Scientist: The target is YjjG, a pyrimidine 5'-nucleotidase from Flavobacteriia, or possibly one domain of it. The site is a largely helical surface with adjoining strands and loops, and the binder is a nanobody.

The target sequence is: MLAINSLTTLFFDLDHTLWDFETNSAMTFQKIFNEEKINFSLERFIETYSPINHDCWKRYRNNKITHQELRVQRLERTFQALEYSCSPELLDRINQRYVDYLSDFTQLFEGTQQLLFKLGKRYEMHIITNGFDTVQYHKMNNSGLQPFFGKVFTAEGVGFKKPSPQIFEFALNDTGKKASESLMIGDSLEADVEGALNVSMQAIHFNSHGESVHNLCPIVYSMKELERLLL

The starting nanobody is: QVQLQESGGGLVQAGGSLRLSCAASGIIISEAPAAWYRQTPGKQRERIAIIHLRGSLNYVDSVKGRFTISRDDAKNTMYLQMNSLIPEDTAVYYCNLLAEIRGKIYSFWGRGTQVTVSS

Co-folded model of the target and the binder:
Amino acid sequence: MLAINSLTTLFFDLDHTLWDFETNSAMTFQKIFNEEKINFSLERFIETYSPINHDCWKRYRNNKITHQELRVQRLERTFQALEYSCSPELLDRINQRYVDYLSDFTQLFEGTQQLLFKLGKRYEMHIITNGFDTVQYHKMNNSGLQPFFGKVFTAEGVGFKKPSPQIFEFALNDTGKKASESLMIGDSLEADVEGALNVSMQAIHFNSHGESVHNLCPIVYSMKELERLLL
Amino acid sequence: QVQLQESGGGLVQAGGSLRLSCAASGIIISEAPAAWYRQTPGKQRERIAIIHLRGSLNYVDSVKGRFTISRDDAKNTMYLQMNSLIPEDTAVYYCNLLAEIRGKIYSFWGRGTQVTVSS
């Protein structure tokens, strides 16, 4: 059960919590397919790509492939499964353009700006993210999120990443806020939820991409559900 | 219908002070988050100070202790007091407000005012 009456301050993760990474990724591939004149269903590509990409990330985490191999293999395997002939030169261009274009897309989860405006009347709001200063700044600026948040704490800027207690403790100290009056909202069970609980903050799990259910804190699946907990 | 007009910029020597004003019409400044941004050539706009709806103030480190954001609700005007200016403060300064119109959130900007700090 959340202790709402004591809360003054919300800390949000950015990717998969406010910034709709999956939608922006799909839009990035759409742009690339248009530019490269790839005459293939984006929907079928994404449906094939998603499980392959998940498997490649699992193999990468388990040290079975390198990051470079992950980038190449997920595309190779996807086009092979779709029986689409793709040259090594085309694969390389797709990889490079994906990296170059992703942060240009600006989709937020439905209702995000409206909810943040309402929350800002009641709470101070800040960002804690494992991303890089410049990349996260561009995402926030391009998507219109900047005005809602006081400070942005990045792993790069602080020198520690979630779930490390140091990034949470730094954010609390720099904002002058107590853990007992602060709540973390994020999509990662380990990095966001467990990280915040370990420093005695409250947490809400914004389960945007299918993590297992748990009993550590409330789980929400939409901005409307988040609103009901905090307003 | 929402209009923001910055004023108070100009040329000042290092160590000097300026006070910027942002007069708002078509929106009540106390009902929106209100901020000052600045932009140097070749860089994106940087938010340097904000008044949140609940009245708390936040500043980027580079201006903290030197700049003060405030507002006068009766005049519907936001201010930025800039003290101990340094050449690195040279930029175009913009005021910014958010407003909800028919369930949608819009960001409104002034045209900007140039601040130039000479050594």
């Amino acid at each position: 059960m959340l202790a709402i009456n004591s809360l003054t301050t919300l800390f949000f993760d950015l990717d998969h919590t406010l910034w709709d990474f999956e939608t922006n990724s799909a839009m990035t591939f759409q742009k690339i397919f248009n530019e490269e004149k790839i005459n293939f269903s984006l929907e079928r590509f994404i449906e094939t790509y998603s499980p392959i990409n998940h498997d490649c990330w699992k193999r990468y985490r388990n040290n079975k492939i390198t990051h470079q191999e992950l980038r190449v293999q997920r595309l190779e395997r996807t086009f092979q499964a779709l029986e689409y002939s793709c040259s090594p030169e085309l694969l390389d261009r797709i990889n490079q353009r994906y990296v170059d274009y992703l942060s240009d897309f600006t989709q937020l989860f439905e209702g995000t700006q409206q909810l943040l405006f309402k929350l800002g009347k009641r709470y101070e709001m800040h960002i804690i993210t494992n991303g890089f200063d410049t990349v996260q700044y561009h995402k926030m600026n391009n998507s219109g999120l900047q005005p809602f948040f006081g400070k942005v704490f990045t792993a790069e800027g602080v020198g520690f990443k979630k779930p490390s207690p140091q990034i949470f403790e730094f954010a609390l100290n720099d904002t002058g806020k107590k853990a007992s009056e602060s709540l973390m909202i994020g999509d990662s069970l380990e990095a966001d939820v467990e990280g915040a609980l370990n420093v005695s903050m409250q947490a809400i799990h914004f389960n945007s991409h299918g993590e297992s259910v748990h009993n550590l804190c409330p789980i929400v699946y939409s901005m409307k559900e988040l609103e009901r907990l905090l307003l | 219908q929402v209009q923001l007009q910055e004023s108070g910029g100009g040329l000042v020597q290092a160590g000097g002070s300026l006070r910027l004003s942002c007069a708002a019409s078509g929106i009540i400044i106390s009902e929106a988050p209100a901020a000052w941004y600045r932009q140097t050539p070749g860089k994106q706009r940087e938010r340097i100070a904000i008044i949140h709806l609940r009245g708390s103030l936040n500043y980027v480190d580079s201006v903290k202790g030197r700049f003060t954001i405030s507002r006068d609700d009766a005049k519907n005007t936001m201010y930025l007091q800039m003290n101990s200016l340094i050449p690195e403060d040279t930029a175009v300064y913009y005021c910014n407000l958010l407003a909800e119109i028919r369930g949608k959130i819009y960001s409104f900007w002034g045209r900007g005012t140039q601040v130039t700090v000479s050594s």

Colleague: Numbering runs sequentially along each chain, without an antibody scheme. All the structures and changes in binding here come from computation, not measurement.

Scientist: Call the best design so far the parent sequence. Would one anticipate a drop in predicted binding with Pro33 to Thr, Ser56 to Phe and Leu98 to Ile together?

Colleague: Yes, binding is predicted to be weaker, though with no reliable pose. In the parent sequence, CDR1's Pro33 grazes the target's Phe117 and Pro147, CDR2's Ser56 grazes its Glu124, and CDR3's Leu98 rests on its Pro147 and Phe148. The new contacts are unknown, and no single mutation can be blamed.

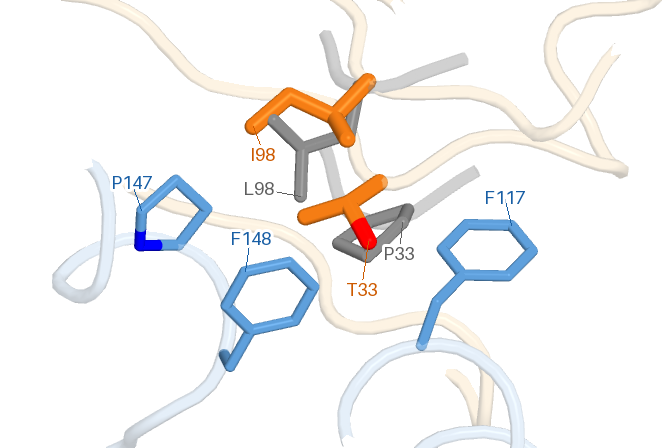
Leu98 to Ile and Pro33 to Thr near target Phe117, Pro147 and Phe148, with old side chains gray, new ones orange and target residues blue. In every panel, a dashed line is a polar contact in that particular model; the discussion ignores those that don't recur across predictions.

Scientist: True or false: Tyr59 to Gly, in CDR2, is predicted to bind about as well as the parent sequence.

Colleague: False; it is predicted to bind worse. Neither residue holds a contact with the target, but the pose shifts. The binder's framework residues Gln44, Arg45 and Arg47 lose hydrogen bonds to the target's His138, Tyr137 and Gln146, respectively, while new bonds form elsewhere. Flexible glycine may support the nanobody's local structure less well.

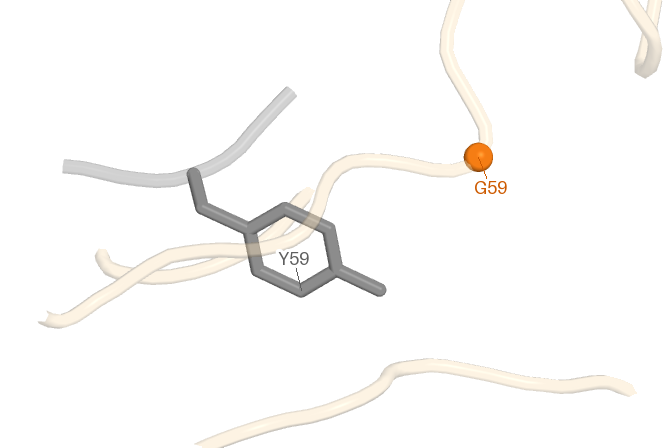
Tyr59 to Gly, with the old binder laid onto the new pose and no target residue close enough to draw.

Scientist: Can I order Tyr59 to Leu without worrying about losing binding?

Colleague: Yes, predicted binding holds steady. Leucine makes no lasting target contact either. Set beside glycine, that suggests the position benefits from a substantial side chain but needs no aromatic ring.

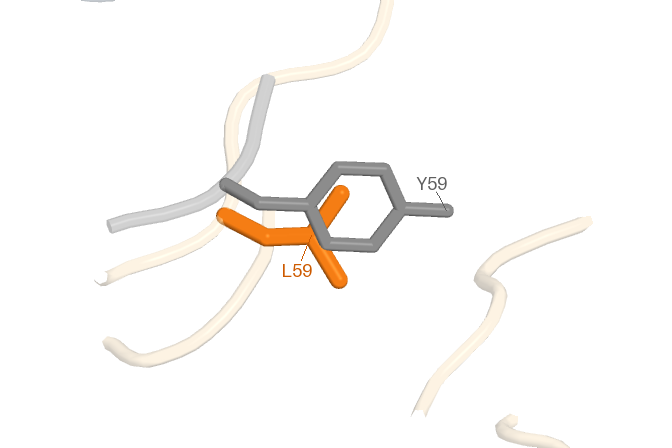
Tyr59 to Leu, with no target residue close enough to draw.

Scientist: If Ser56 to Gly were the only difference from the parent sequence, would binding remain the same?

Colleague: Yes, it is expected to stay about level. Serine's faint contact with the target's Glu124 disappears, so it probably contributes little.

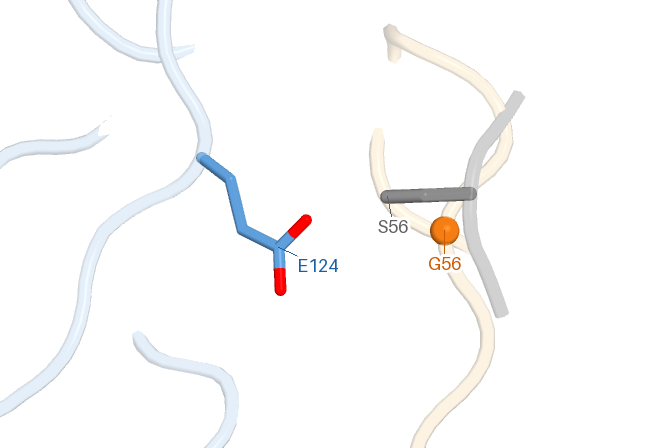
Ser56 to Gly near target Glu124.

Scientist: Would Ser56 to Asn be expected to bind less well?

Colleague: No, it is predicted to bind far better, and this design becomes the parent sequence. Asparagine lies against the target's Glu124 and hydrogen-bonds to it. Its amide reaches farther than serine's hydroxyl and is a suitable donor for a carboxylate, which may explain the gain. The binder's Gln44 also acquires a hydrogen bond to the target's Asn141.

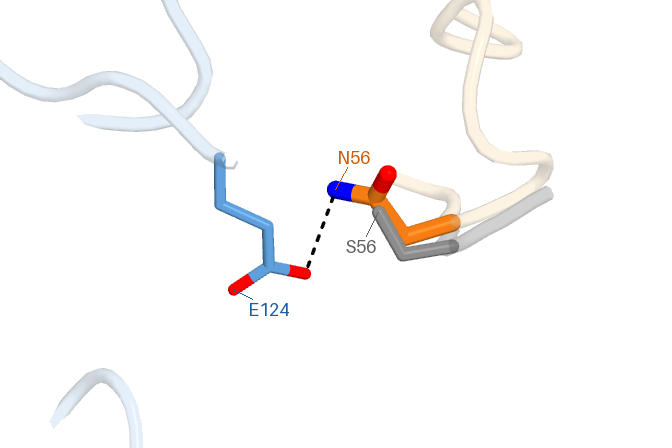
Ser56 to Asn near target Glu124.

Scientist: Suppose I claim that Asn96 to Asp, in CDR3, leaves predicted binding about equal. Is that true?

Colleague: No, the design is predicted to bind far worse. Both residues just brush the target's Pro147, so the contacts don't explain it. One possibility is the cost of putting a negative charge beside a nonpolar surface.

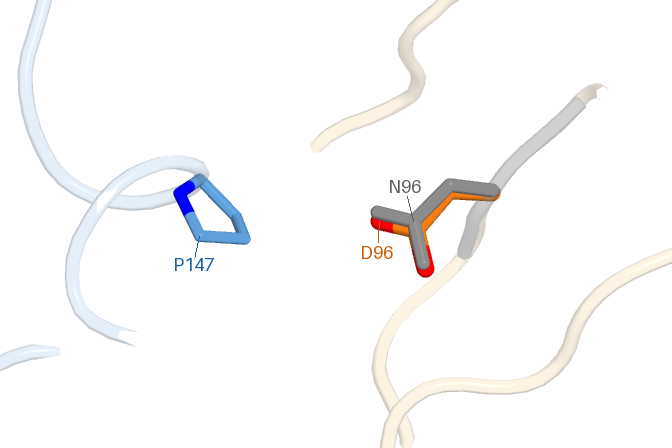
Asn96 to Asp near target Pro147.

Scientist: Could I order Asn58 to Phe, in CDR2, without risking binding?

Colleague: Yes, binding is expected to improve, and this is the new parent sequence. Asparagine rests only on the target's Gly150, whereas phenylalanine also covers Glu124, His126 and Lys151. A broad ring plausibly suits this strand surface, since even charged side chains offer nonpolar stems to lie against. The binder's His52 gains hydrogen bonds to the target backbone at Pro147 and Phe149, although its Asn56 no longer sits snugly against Glu124.

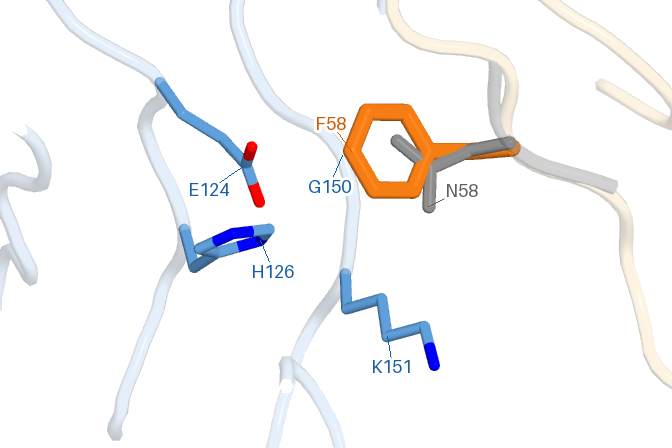
Asn58 to Phe among target Glu124, His126, Gly150 and Lys151.

Scientist: With Ile50 to Leu as the only change, also in CDR2, would binding stay the same?

Colleague: Yes, roughly the same in the prediction. Both isomers lean on the target's Pro147. The binder's His52 trades its backbone bonds at Pro147 and Phe149 for one at Phe148, with no evident net benefit. Ile50 stays.

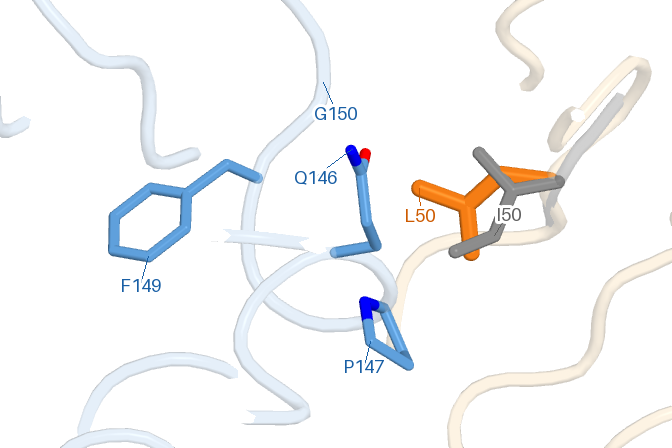
Ile50 to Leu near target Gln146, Pro147, Phe149 and Gly150.

Scientist: Should one anticipate a fall in predicted binding from Phe58 to Ile, Glu100 to Asp and Ile105 to Met together?

Colleague: Yes, binding is predicted to be far weaker, although the pose is too uncertain to read contacts from. The design removes the ring at 58 and alters two CDR3 residues: Glu100, which lies on the target's Phe117, and Ile105, which lies on its Gln113, Gln114 and Phe117. Their separate effects can't be told apart.

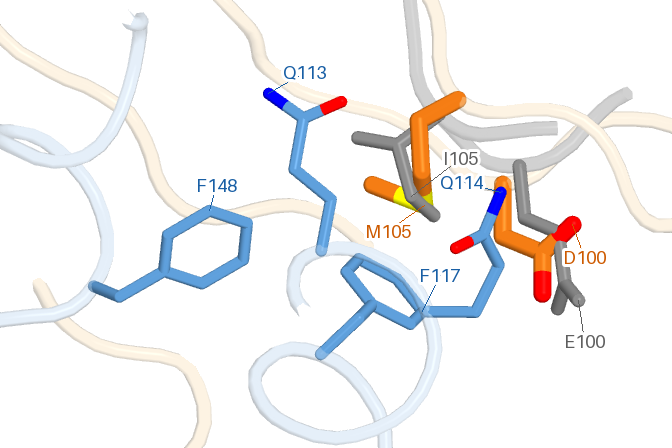
Ile105 to Met and Glu100 to Asp near target Gln113, Gln114, Phe117 and Phe148.

Scientist: True or false: Phe58 to His is expected to bind about as well as the parent sequence.

Colleague: False; predicted binding is far worse. Histidine keeps contact with the target's Gly150 and Lys151 but loses Glu124 and His126, and the binder's His52 loses its backbone bonds to Pro147 and Phe149. A smaller, more polar ring apparently can't stand in for phenylalanine.

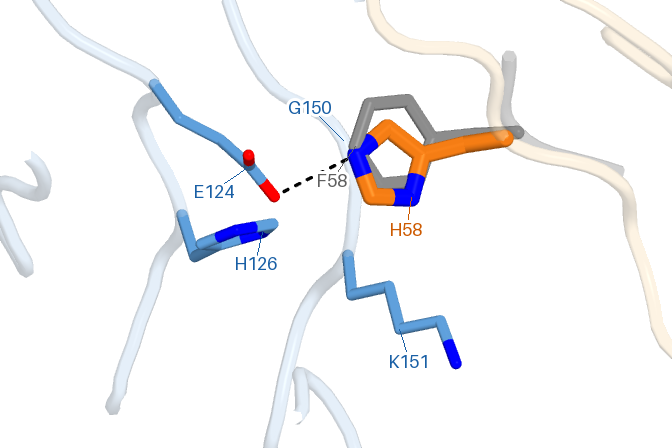
Phe58 to His among target Glu124, His126, Gly150 and Lys151.

Scientist: Can I order Ala99 to Lys, in CDR3, and keep binding?

Colleague: Yes, binding is expected to hold steady. Neither residue keeps in touch with the target, which may be why a long, charged side chain is tolerated. The backbone of the binder's Arg45 gains a hydrogen bond to the target's Asn141, but the parent sequence stands.

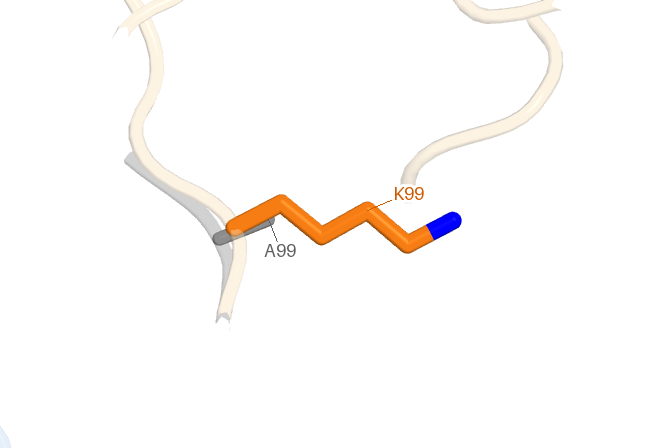
Ala99 to Lys, with no target residue close enough to draw.

Scientist: If Pro33 to Ile, Leu98 to Val and Lys104 to Gln were the only differences, would binding remain the same?

Colleague: No, it is predicted to increase, and all three are carried forward. Pro33 by now rests on the target's Phe117, and isoleucine extends that contact to Pro147 and Phe148. The shorter Val98 gives up Phe148 but keeps Pro147. In CDR3, Gln104 hydrogen-bonds to the target's Gln114, which lysine only grazes. Positions 33 and 98 may share the nonpolar patch better this way, but the credit belongs to the set.

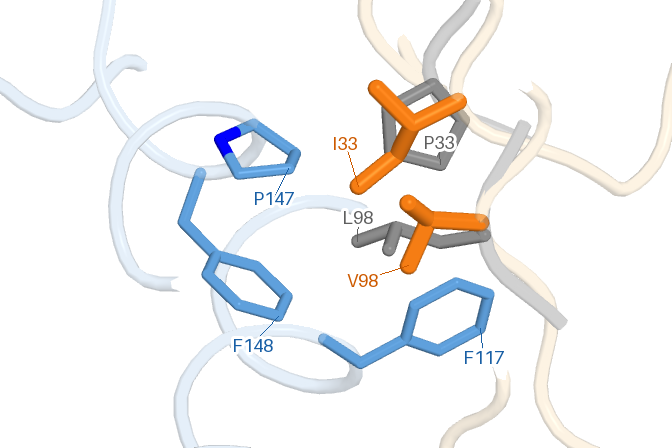
Pro33 to Ile and Leu98 to Val near target Phe117, Pro147 and Phe148.

Scientist: Would a design with Glu31 to Arg, Ile33 to Ser and Val98 to Ile be expected to bind less well?

Colleague: Yes, it is predicted to bind far less well. Position 31, in CDR1, skims the target's Phe117 either way. Ser33 loses Phe117 and Phe148 and hardly reaches Pro147, while Ile98 spreads over all three. The binder's Gln104 also loses its bond to Gln114. Extra contact from 98 may not replace a nonpolar residue at 33, though the charge reversal at 31 could matter too.

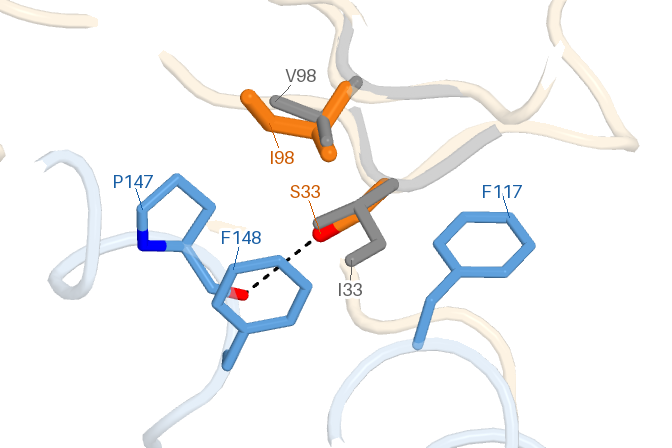
Val98 to Ile and Ile33 to Ser near target Phe117, Pro147 and Phe148.

Scientist: My claim is that Ala99 to Ser is predicted to bind about as well as the parent sequence. True or false?

Colleague: True, according to the prediction. Alanine is now at the fringe of the target's Phe117, and so is serine. As with lysine, the position seems to matter little, and Ala99 stays.

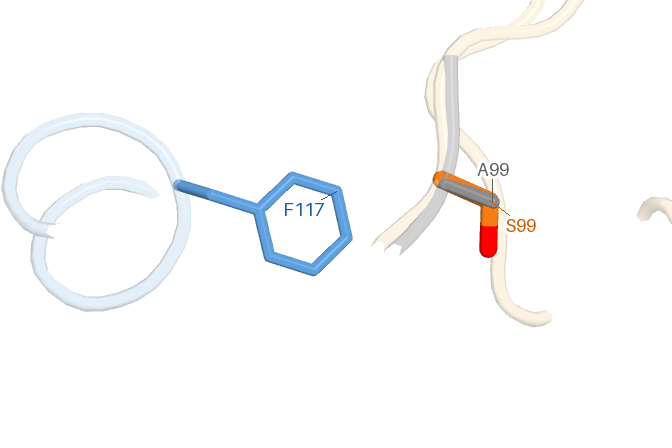
Ala99 to Ser near target Phe117.

Scientist: Can I order Ile33 to Trp without fear of losing binding?

Colleague: No, predicted binding drops sharply. Tryptophan keeps isoleucine's contacts with the target's Phe117, Pro147 and Phe148, adds Gly120, and hydrogen-bonds to the Pro147 backbone. Yet the binder's Leu53 loses Gly120, and its Gln104 and Ile105 both lose Gln114. The bulky ring probably gains its contacts by displacing other parts of the interface.

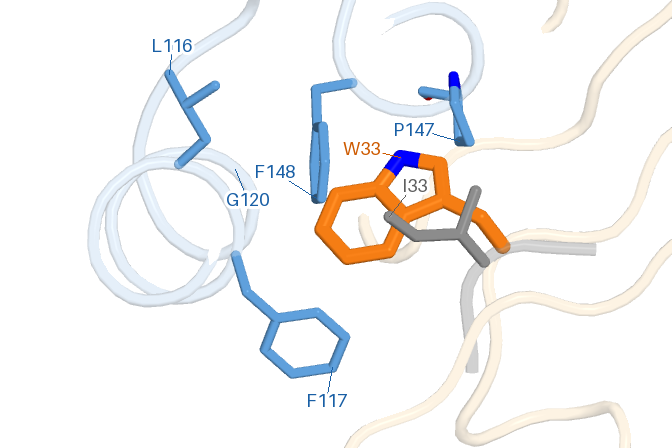
Ile33 to Trp among target Leu116, Phe117, Gly120, Pro147 and Phe148.

Scientist: If only Gly103 to Asn changed, in CDR3, would binding remain the same?

Colleague: Yes, it is expected to be about the same, so Gly103 stays. Both residues merely brush the target's Gln114. The binder's Gln104 loses its hydrogen bond to Gln114, which suggests that bond alone is not decisive.

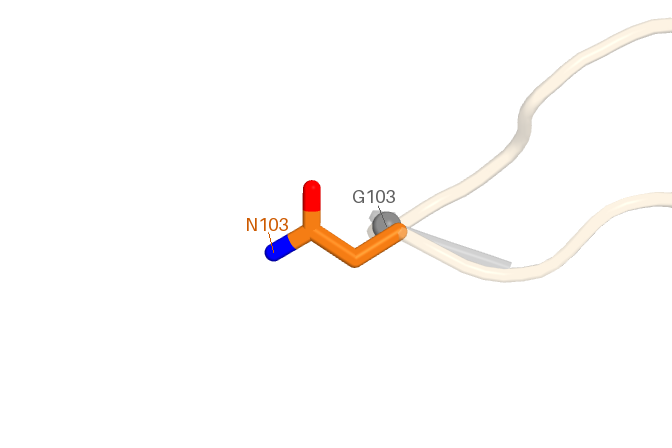
Gly103 to Asn, with no target residue close enough to draw.

Scientist: Which design is best overall?

Colleague: The one carrying Pro33 to Ile, Ser56 to Asn, Asn58 to Phe, Leu98 to Val and Lys104 to Gln. It is predicted to bind far better than the start, with a confidently modelled interface.

Its sequence is: QVQLQESGGGLVQAGGSLRLSCAASGIIISEAIAAWYRQTPGKQRERIAIIHLRGNLFYVDSVKGRFTISRDDAKNTMYLQMNSLIPEDTAVYYCNLVAEIRGQIYSFWGRGTQVTVSS

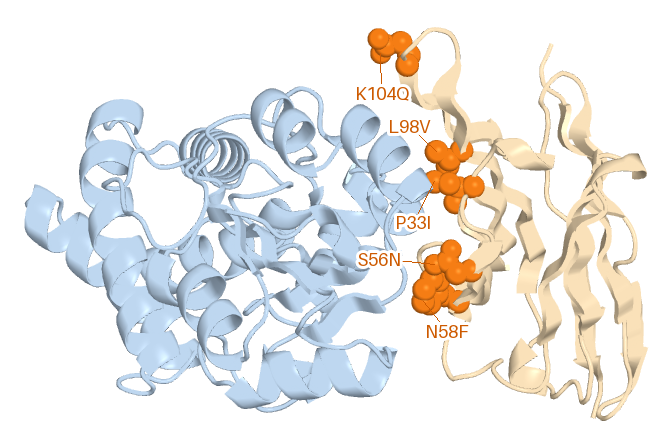
The whole final complex, with the target pale blue, the binder pale orange and side chains that differ from the start as orange spheres.

Scientist: So what does this target want from a binder?

Colleague: The predictions favor medium-sized nonpolar side chains over the target's Phe117, Pro147 and Phe148, supplied by the binder's Ile33 and Val98, with Ile50 and Ile105 alongside. They favor phenylalanine at 58, across the target's Glu124, His126, Gly150 and Lys151. Asparagine is preferred at 56, although its bond to Glu124 is not a steady feature of the final model.

Around these, the binder's Leu53 and Arg54 lie along the target's Gly120 and Lys121. Its Gln44, Arg45, Arg47, His52 and Gln104 supply hydrogen bonds, many to the target's backbone. Most of those positions go unvaried, so their importance is inferred from contacts.

Positions 99 and 103 tolerate the mutations tried. The predictions disfavor tryptophan at 33, histidine at 58, glycine at 59 and aspartate at 96, and, less certainly, small polar residues at 33. Here they favor side chains that fill their own patch while leaving the surrounding contacts intact.